# Shaping a nanobody against a Bacillus YbaB/EbfC protein

The target is a YbaB/EbfC family nucleoid-associated protein from Bacillus.

Target sequence: MNESRFEKLRSDVFSYFNNEEFEPIEVTEKELVTLTIDENFQVKNLSIQANTNSFDIYQLEKGLIVAFNKAVQKVADLHGKRLSETILKNRSN

Starting nanobody, numbered sequentially along the chain: QVQLVESGGGLVQAGGSLRLSCAASGRTFRILLMGWFRQAPGKERESVAAIEMYEGITHYADSVKGRFTISRDNSKNTVYLQMNSLKPEDTAVYYCAAIFFGGPGGGGAQEYWGQGTQVTVSS

Predicted structure:
């Protein structure tokens, strides 16, 4: 009987979040904004590489929005991919 | 903040088919897993089928392999359980469960359960 199948999958998910080693993800938008984001969707570092003599706040605001949205999507995709790989690995064992 | 609503249960004769649905609503960021459990009177709750929502990887209890199929529609945050060749032994309350990534400031996965839907298979 495989009555604990979902419980095994549930355990894999919680173990994944507790035991996986995550490196920060770095996103750079148009050589203007670089940010790093962790596995919990927390921004860890933000660096602005705008020209100090000429600064377009509108372009910076746009760049920040794009960079943050890209970073969030990359973290989400990482979790989906790695969780699927974990499930597949445990299925073959 | 997340609600799971099962539907599609009912009474069916042995050999018949039913299709269960489970829709997730409320504030969700990403559902990681959804699955079906069942509990017959006097018996322990058992897992039936599960699907990983990102890649669509499926798992089934041995007792239902070849007869039940789990599928997903990510655009509706919904999973389905197609139950064919039903037997009286399949009679149970069927529960949907989901694991999703926590909300803003959330620390990892959170688990939610539906209220259940009755499936009765008459001989």
């Amino acid at each position: 009987m495989n009555e604990s199948r979902f419980e095994k999958l549930r355990s894999d998910v919680f173990s994944y979040f507790n035991n996986e080693e995550f490196e920060p993800i770095e996103v750079t938008e148009k050589e203007l904004v670089t940010l790093t984001i962790d596995e919990n969707f927390q921004v860890k570092n933000l660096s602005i590489q705008a020209n100090t003599n000429s600064f377009d706040i509108y372009q910076l605001e746009k760049g920040l929005i794009v960079a943050f949205n890209k970073a969030v999507q990359k973290v989400a995709d990482l979790h989906g991919k790695r969780l699927s790989e974990t499930i597949l690995k445990n299925r073959s064992n | 903040q997340v609600q799971l609503v099962e539907s599609g249960g009912g009474l069916v004769q042995a050999g018949g088919s039913l299709r269960l649905s489970c829709a997730a609503s409320g504030r969700t960021f990403r559902i990681l897993l959804m699955g079906w459990f069942r509990q017959a009177p006097g018996k322990e709750r058992e897992s039936v089928a599960a699907i990983e929502m990102y890649e669509g990887i499926t798992h089934y209890a041995d007792s239902v392999k070849g007869r039940f199929t789990i599928s997903r529609d990510n655009s509706k945050n919904t999973v389905y359980l197609q139950m064919n060749s039903l037997k009286p032994e399949d009679t149970a309350v069927y529960y949907c469960a989901a694991i999703f990534f926590g909300g803003p400031g959330g620390g990892g996965a959170q688990e939610y359960w539906g209220q259940g839907t009755q499936v009765t298979v008459s001989s």

All structures and outcomes here are computed predictions, and none has been checked by experiment.

## Mutant 1

The starting nanobody, the initial baseline, has no reliable placement on the target. What comes of swapping Y to S at position 54, T to D at 58 and H to E at 59, all in CDR2?

Result: The calculation is indifferent. Placement remains uncertain, and the baseline stays.

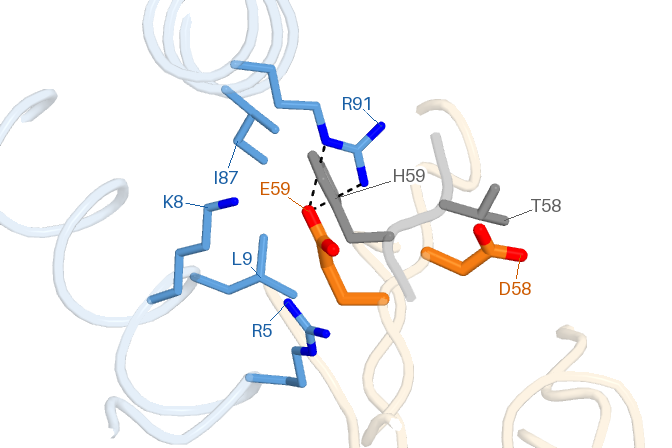
H to E at 59 and T to D at 58 with target R5, K8 and R91; close-ups show old side chains gray, new ones orange and target residues blue. In every panel, a dashed line is a polar contact in that particular model; a bond that most other predictions lack is treated as absent in the text.

## Mutant 2

What about M to W at position 34 in CDR1, with no established contact?

Result: The calculation sees little difference. The nanobody still finds no definite site, so the swap is dropped.

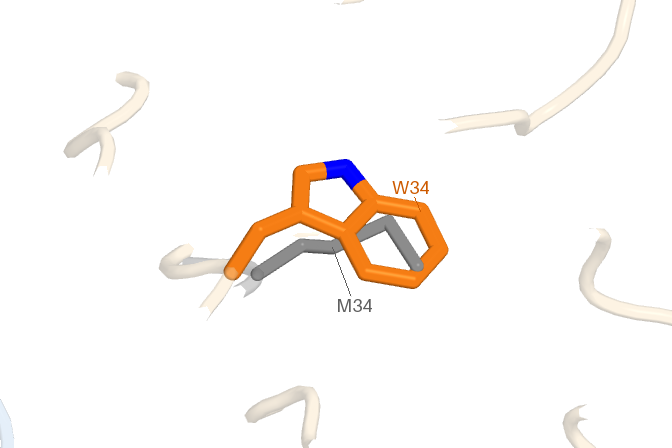
M to W at 34, old binder overlaid on the new pose, with no target residue near enough to draw.

## Mutant 3

How does A to W fare at position 109 in CDR3, also without known partners?

Result: Neither favored nor disfavored. Added aromatic surface here does not settle the complex, and the baseline stands.

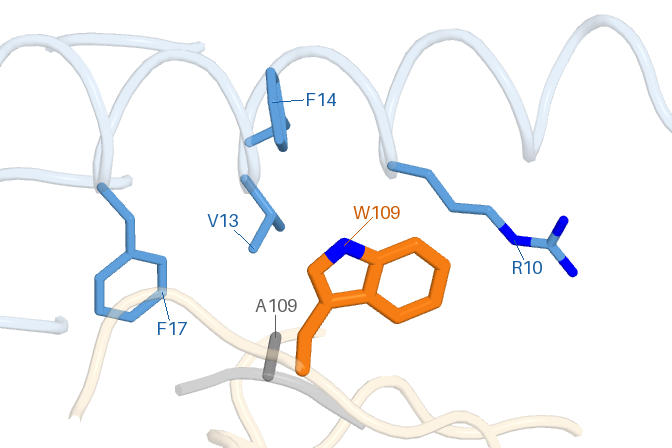
A to W at 109 with target V13, F14 and F17.

## Mutant 4

With the baseline still unplaced, what follows from G to R at position 35 in CDR1, H to W at 59 and A to P at 109?

Result: The calculation favors this mutant, which becomes the baseline and has a defined interface. Binder W59 lies against target M1, F6, L9 and I87, while P109 meets target F14 and F17. Binder R35 touches target R10 despite their shared positive charge. Covering hydrophobic helix surfaces plausibly helps, though no swap can be credited alone.

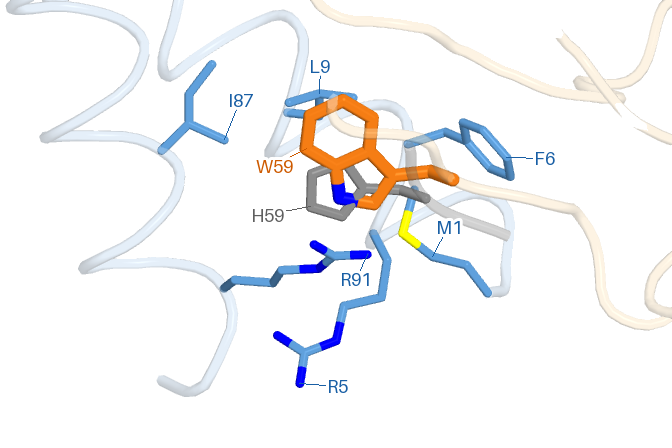
H to W at 59 with target M1, F6, L9 and I87.

## Mutant 5

Binder F29 touches target V72, L33 touches target L9 and V13, and Y54 rests on target G80 and K81. What happens with F to Y at position 29, L to H at 33 and Y to I at 54?

Result: Strongly disfavored and discarded, with no dependable placement left. Histidine may be too polar for the aliphatic patch, and isoleucine may cover the helix at glycine less well than a flat ring.

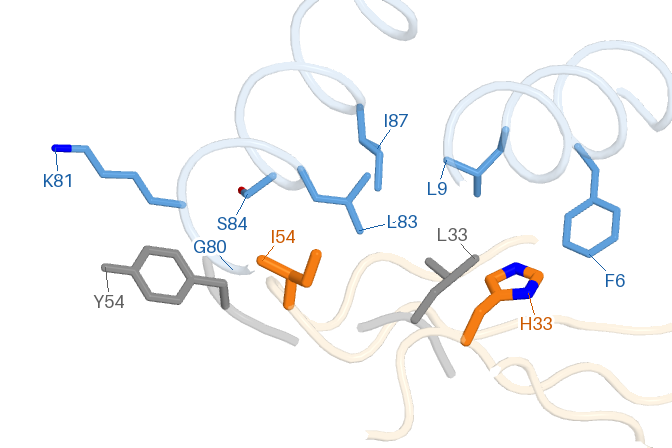
Y to I at 54 and L to H at 33 with target L9, G80 and K81.

## Mutant 6

From those same contacts, how do L to R at position 33 and Y to W at 54 compare?

Result: The calculation heavily disfavors them, and the complex again becomes uncertain. A charge beside target L9 and V13 could be costly, though the larger ring at 54 may also contribute. Neither is kept.

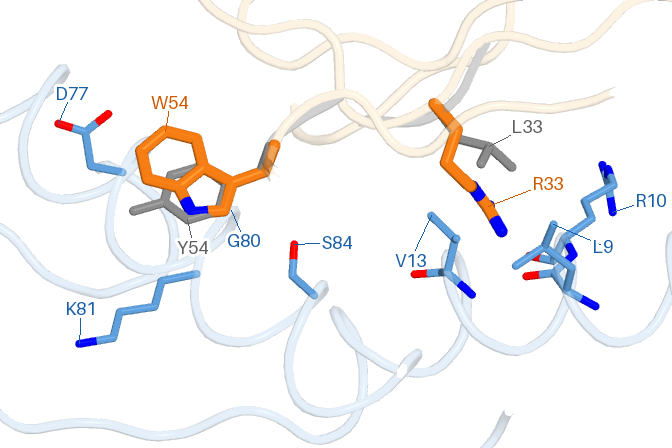
Y to W at 54 and L to R at 33, overlaid on the baseline pose, with target L9, V13, G80 and K81.

## Mutant 7

In CDR3, binder F101 contacts target F17 and F41. What does F to Q at position 101 do?

Result: This swap is favored and joins the baseline. Q101 keeps target F17 and trades F41 for A76. A slimmer, more flexible side chain may fit this space better than a rigid ring.

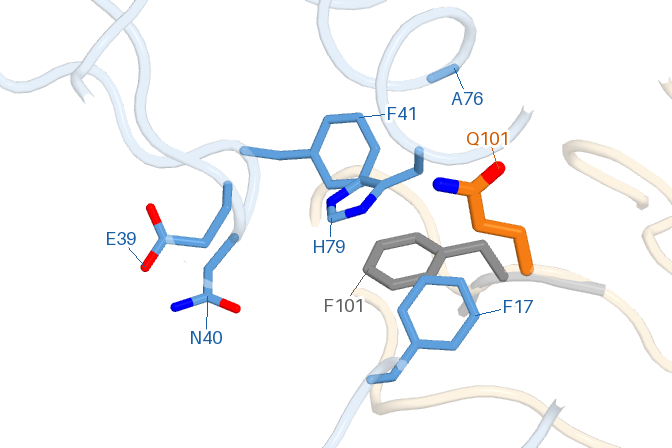
F to Q at 101 with target F17, F41 and A76.

## Mutant 8

Binder F29 now touches target F41, V72 and A76, and I57 in CDR2 touches target L88. What about F to H at position 29 with I to E at 57?

Result: The pair is disfavored and set aside. E57 retains target L88 and forms a salt bridge with R91, but H29 has no consistent partner, and binder P104 leaves target V72. Lost hydrophobic contact may outweigh the new charge pair.

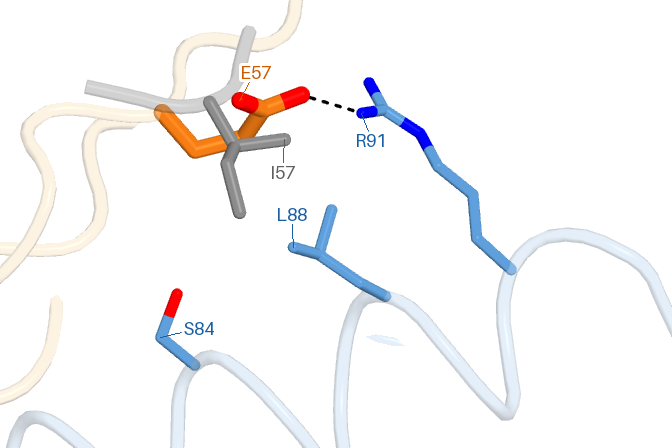
I to E at 57 with target L88 and R91.

## Mutant 9

Binder R35 sits against the like-charged target R10, and Q110 in CDR3 grazes target F14. How do R to W at position 35 and Q to T at 110 fare?

Result: The calculation disfavors them, so the baseline holds. W35 still touches target R10, and T110 still grazes F14. The contacts do not explain why a mutant free of that charge clash does worse.

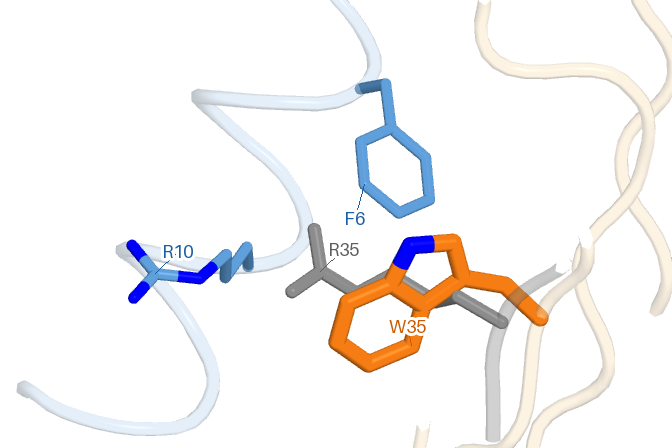
R to W at 35 with target F6 and R10.

## Mutant 10

Binder I57 touches target L88, the backbone of T58 hydrogen-bonds to target R91, and P104 in CDR3 meets target F41 and V72. What follows from I to P at position 57, T to P at 58 and P to S at 104?

Result: Disfavored, and not kept. P57 only brushes target R91, P58 loses the hydrogen bond, and S104 skims target N40 and Q42. Binder R30 also loses its salt bridge to target D77. Consecutive prolines may distort CDR2 and shift the fit.

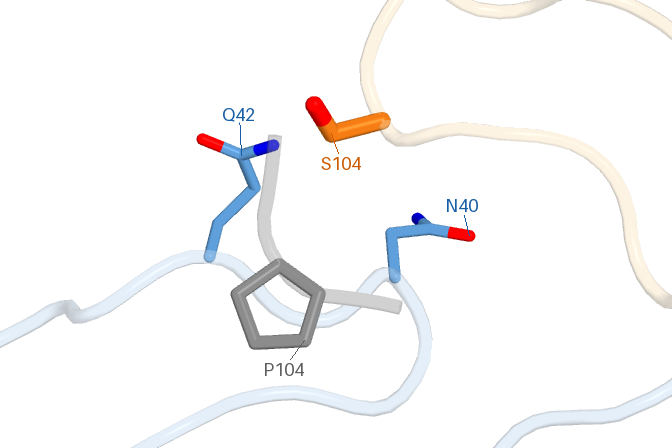
P to S at 104, old binder overlaid on the new pose, with target N40 and Q42.

## Mutant 11

Binder E55 in CDR2 contacts target S84, while Q101 contacts target F17 and A76. What about E to L at position 55 and Q to L at 101?

Result: Favored by the calculation, this becomes the baseline. L55 stays on target S84, now joined by binder Y54. L101 reaches target F17, F41, A76 and H79. Leucine plausibly combines a compact shape with the nonpolar surface this pocket suits, although the swap at 55 may share the credit.

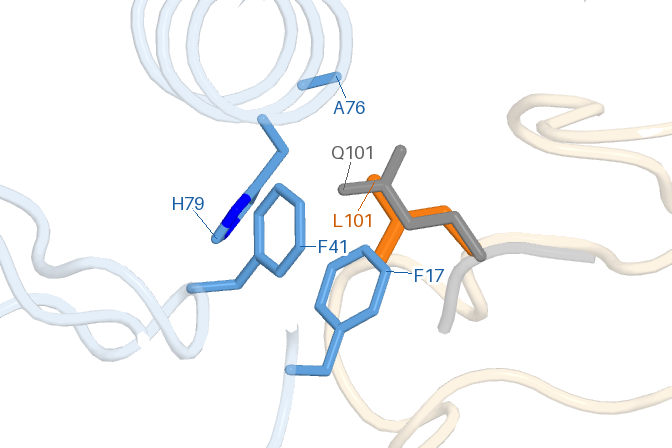
Q to L at 101 with target F17, F41, A76 and H79.

## Mutant 12

Binder P104 lies against target F41, F68 and V72, and P109 against target F14 and F17. What happens with P to G at position 104 and P to A at 109?

Result: The calculation disfavors the pair, and both prolines stay. G104 has no lasting contact, A109 keeps both phenylalanines, and binder L33 loses target V13. A floppier CDR3 is one possible cause.

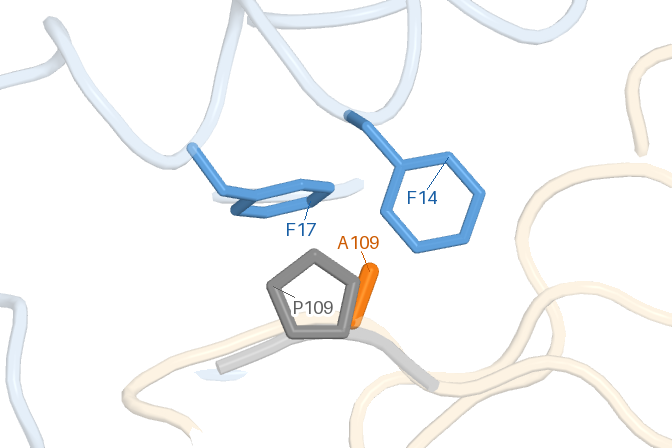
P to A at 109 with target F14 and F17.

## Mutant 13

Binder Y54 covers target G80, K81 and S84, I99 in CDR3 touches target V13 and F14, and L101 occupies its pocket. How do Y to L at position 54, I to F at 99 and L to V at 101 fare?

Result: They are sharply disfavored and dropped, with no trustworthy placement. Every swap is hydrophobic, which suggests that shape matters too: phenylalanine may crowd its site while valine falls short.

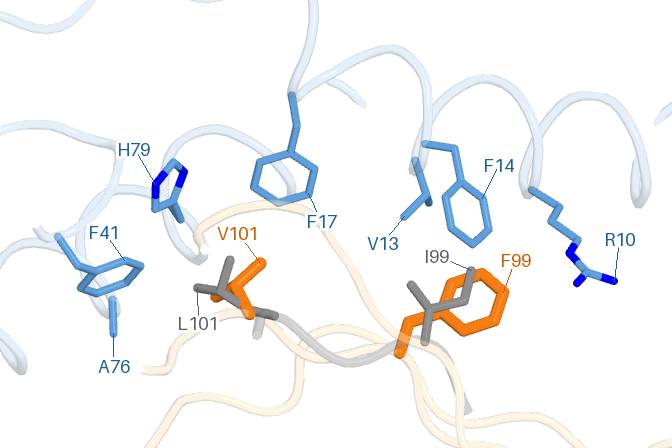
L to V at 101 and I to F at 99 with target V13, F14, F17 and F41.

## Mutant 14

Binder L55 touches target S84, P104 touches target F41, F68 and V72, and E111 in CDR3 forms a salt bridge with target R10. What about L to V at position 55, P to W at 104 and E to Q at 111?

Result: The calculation rates it about level, and the baseline remains. V55 and Q111 keep only faint contact, W104 has no steady partner, and binder E52 loses its hydrogen bond to target S84. These contacts may be dispensable; nothing in them explains the tolerance.

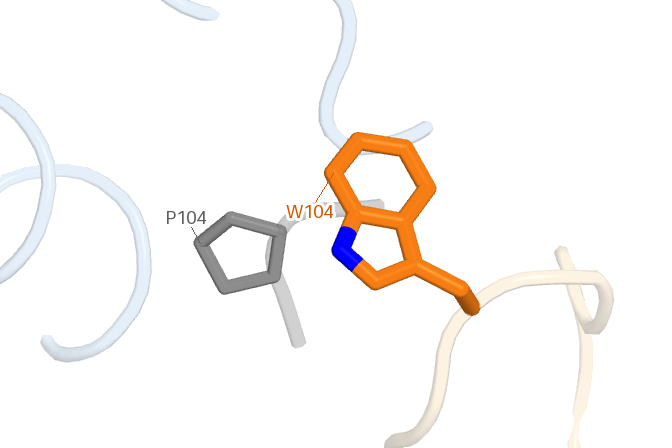
P to W at 104, old binder overlaid on the new pose, with no target residue near enough to draw.

## Mutant 15

Binder P109 rests on target F14 and F17. What does P to F at position 109 do alone?

Result: It is strongly disfavored and rejected. F109 adds target V13 and Y16, but binder L32 loses target F17, and P104 loses target F41 and F68. The bulky ring probably displaces its neighbors, so more contact at one position need not improve the whole.

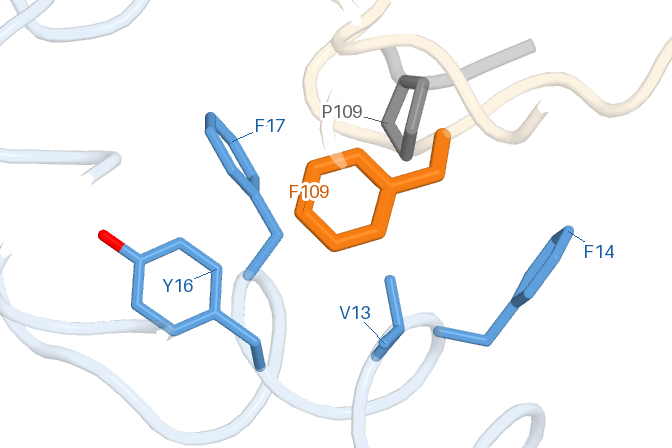
P to F at 109 with target V13, F14, Y16 and F17.

## Mutant 16

Binder E52 in CDR2 hydrogen-bonds to target S84, while L101 and P109 share target F17. What follows from E to K at position 52, L to F at 101 and P to F at 109?

Result: The calculation disfavors this by a wide margin, and the baseline stays. No clear placement survives. Phenylalanine at 109 already does badly alone, so the cost of the other swaps is unknown.

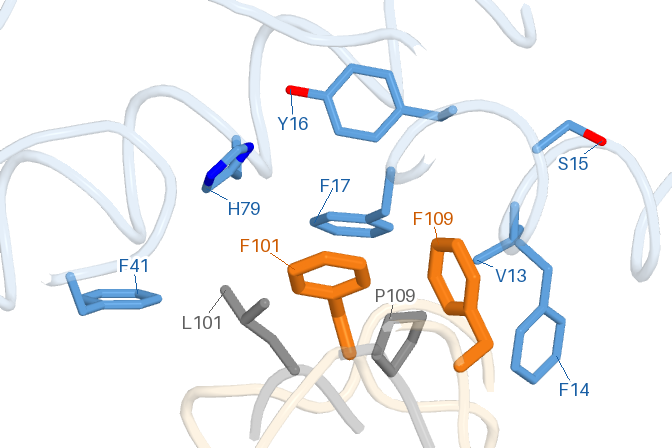
L to F at 101 and P to F at 109, overlaid on the baseline pose, with target F14, F17 and F41.

## Mutant 17

Binder E52 bonds to target S84, and I57 touches target L88. How do E to D at position 52 and I to T at 57 fare?

Result: The pair is favored and adopted. D52 keeps the hydrogen bond and adds target I87, while T57 and binder W59 now touch target R91. Some contacts lapse, including binder P104 with target F41. Smaller side chains may seat CDR2 more snugly, though their effects cannot be separated.

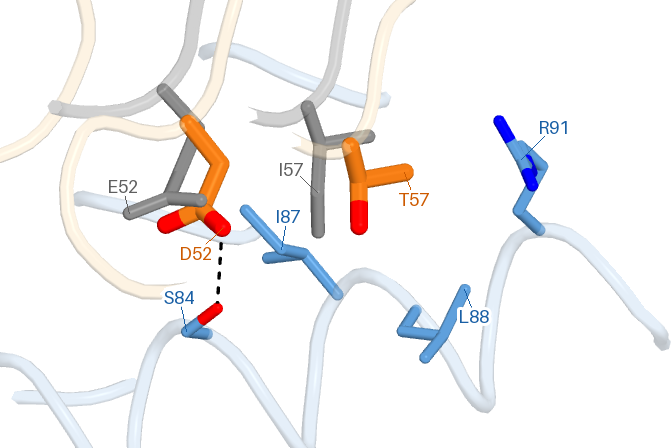
E to D at 52 and I to T at 57 with target S84, I87, L88 and R91.

## What does this target want from a binder?

Mutant 17 is the best design, strongly favored over the start, with a confidently predicted interface. It carries the swaps from mutants 4, 11 and 17, with leucine superseding mutant 7's glutamine.

Final sequence: QVQLVESGGGLVQAGGSLRLSCAASGRTFRILLMRWFRQAPGKERESVAAIDMYLGTTWYADSVKGRFTISRDNSKNTVYLQMNSLKPEDTAVYYCAAIFLGGPGGGGPQEYWGQGTQVTVSS

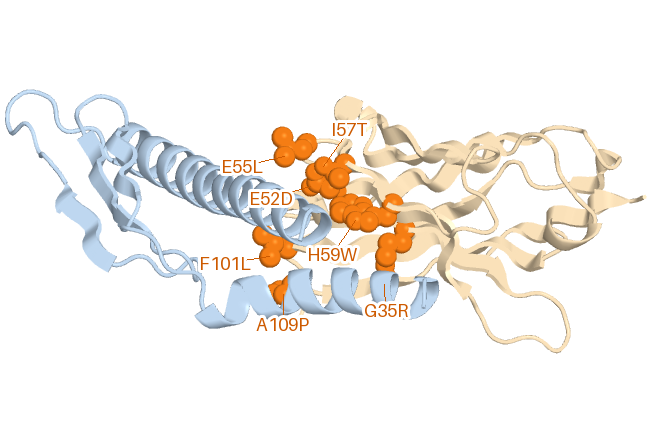
The final complex, target pale blue and binder pale orange, with side chains that differ from the start as orange spheres.

The predictions favor well-fitted hydrophobic cover of the target's helices. Binder W59 spans target F6, L9 and I87, L33 meets L9, and F29 meets F41 and V72. Around target V13, F14 and F17, they favor compact nonpolar side chains: binder I99, L101 and P109.

Along the target helix from G80 to R91, the favored design has a flat tyrosine at binder position 54, leucine at 55, a short hydrogen-bonding aspartate at 52 and a small threonine at 57. Salt bridges join binder R30 to target D77 and binder E111 to target R10, though the latter may be optional. Binder R35 is tolerated beside target R10.

The clearest things to avoid, each tested alone, are phenylalanine at binder positions 101 and 109. Combined swaps also argue, less directly, against polar residues at 29 and 33, replacing Y54, and paired prolines at 57 and 58.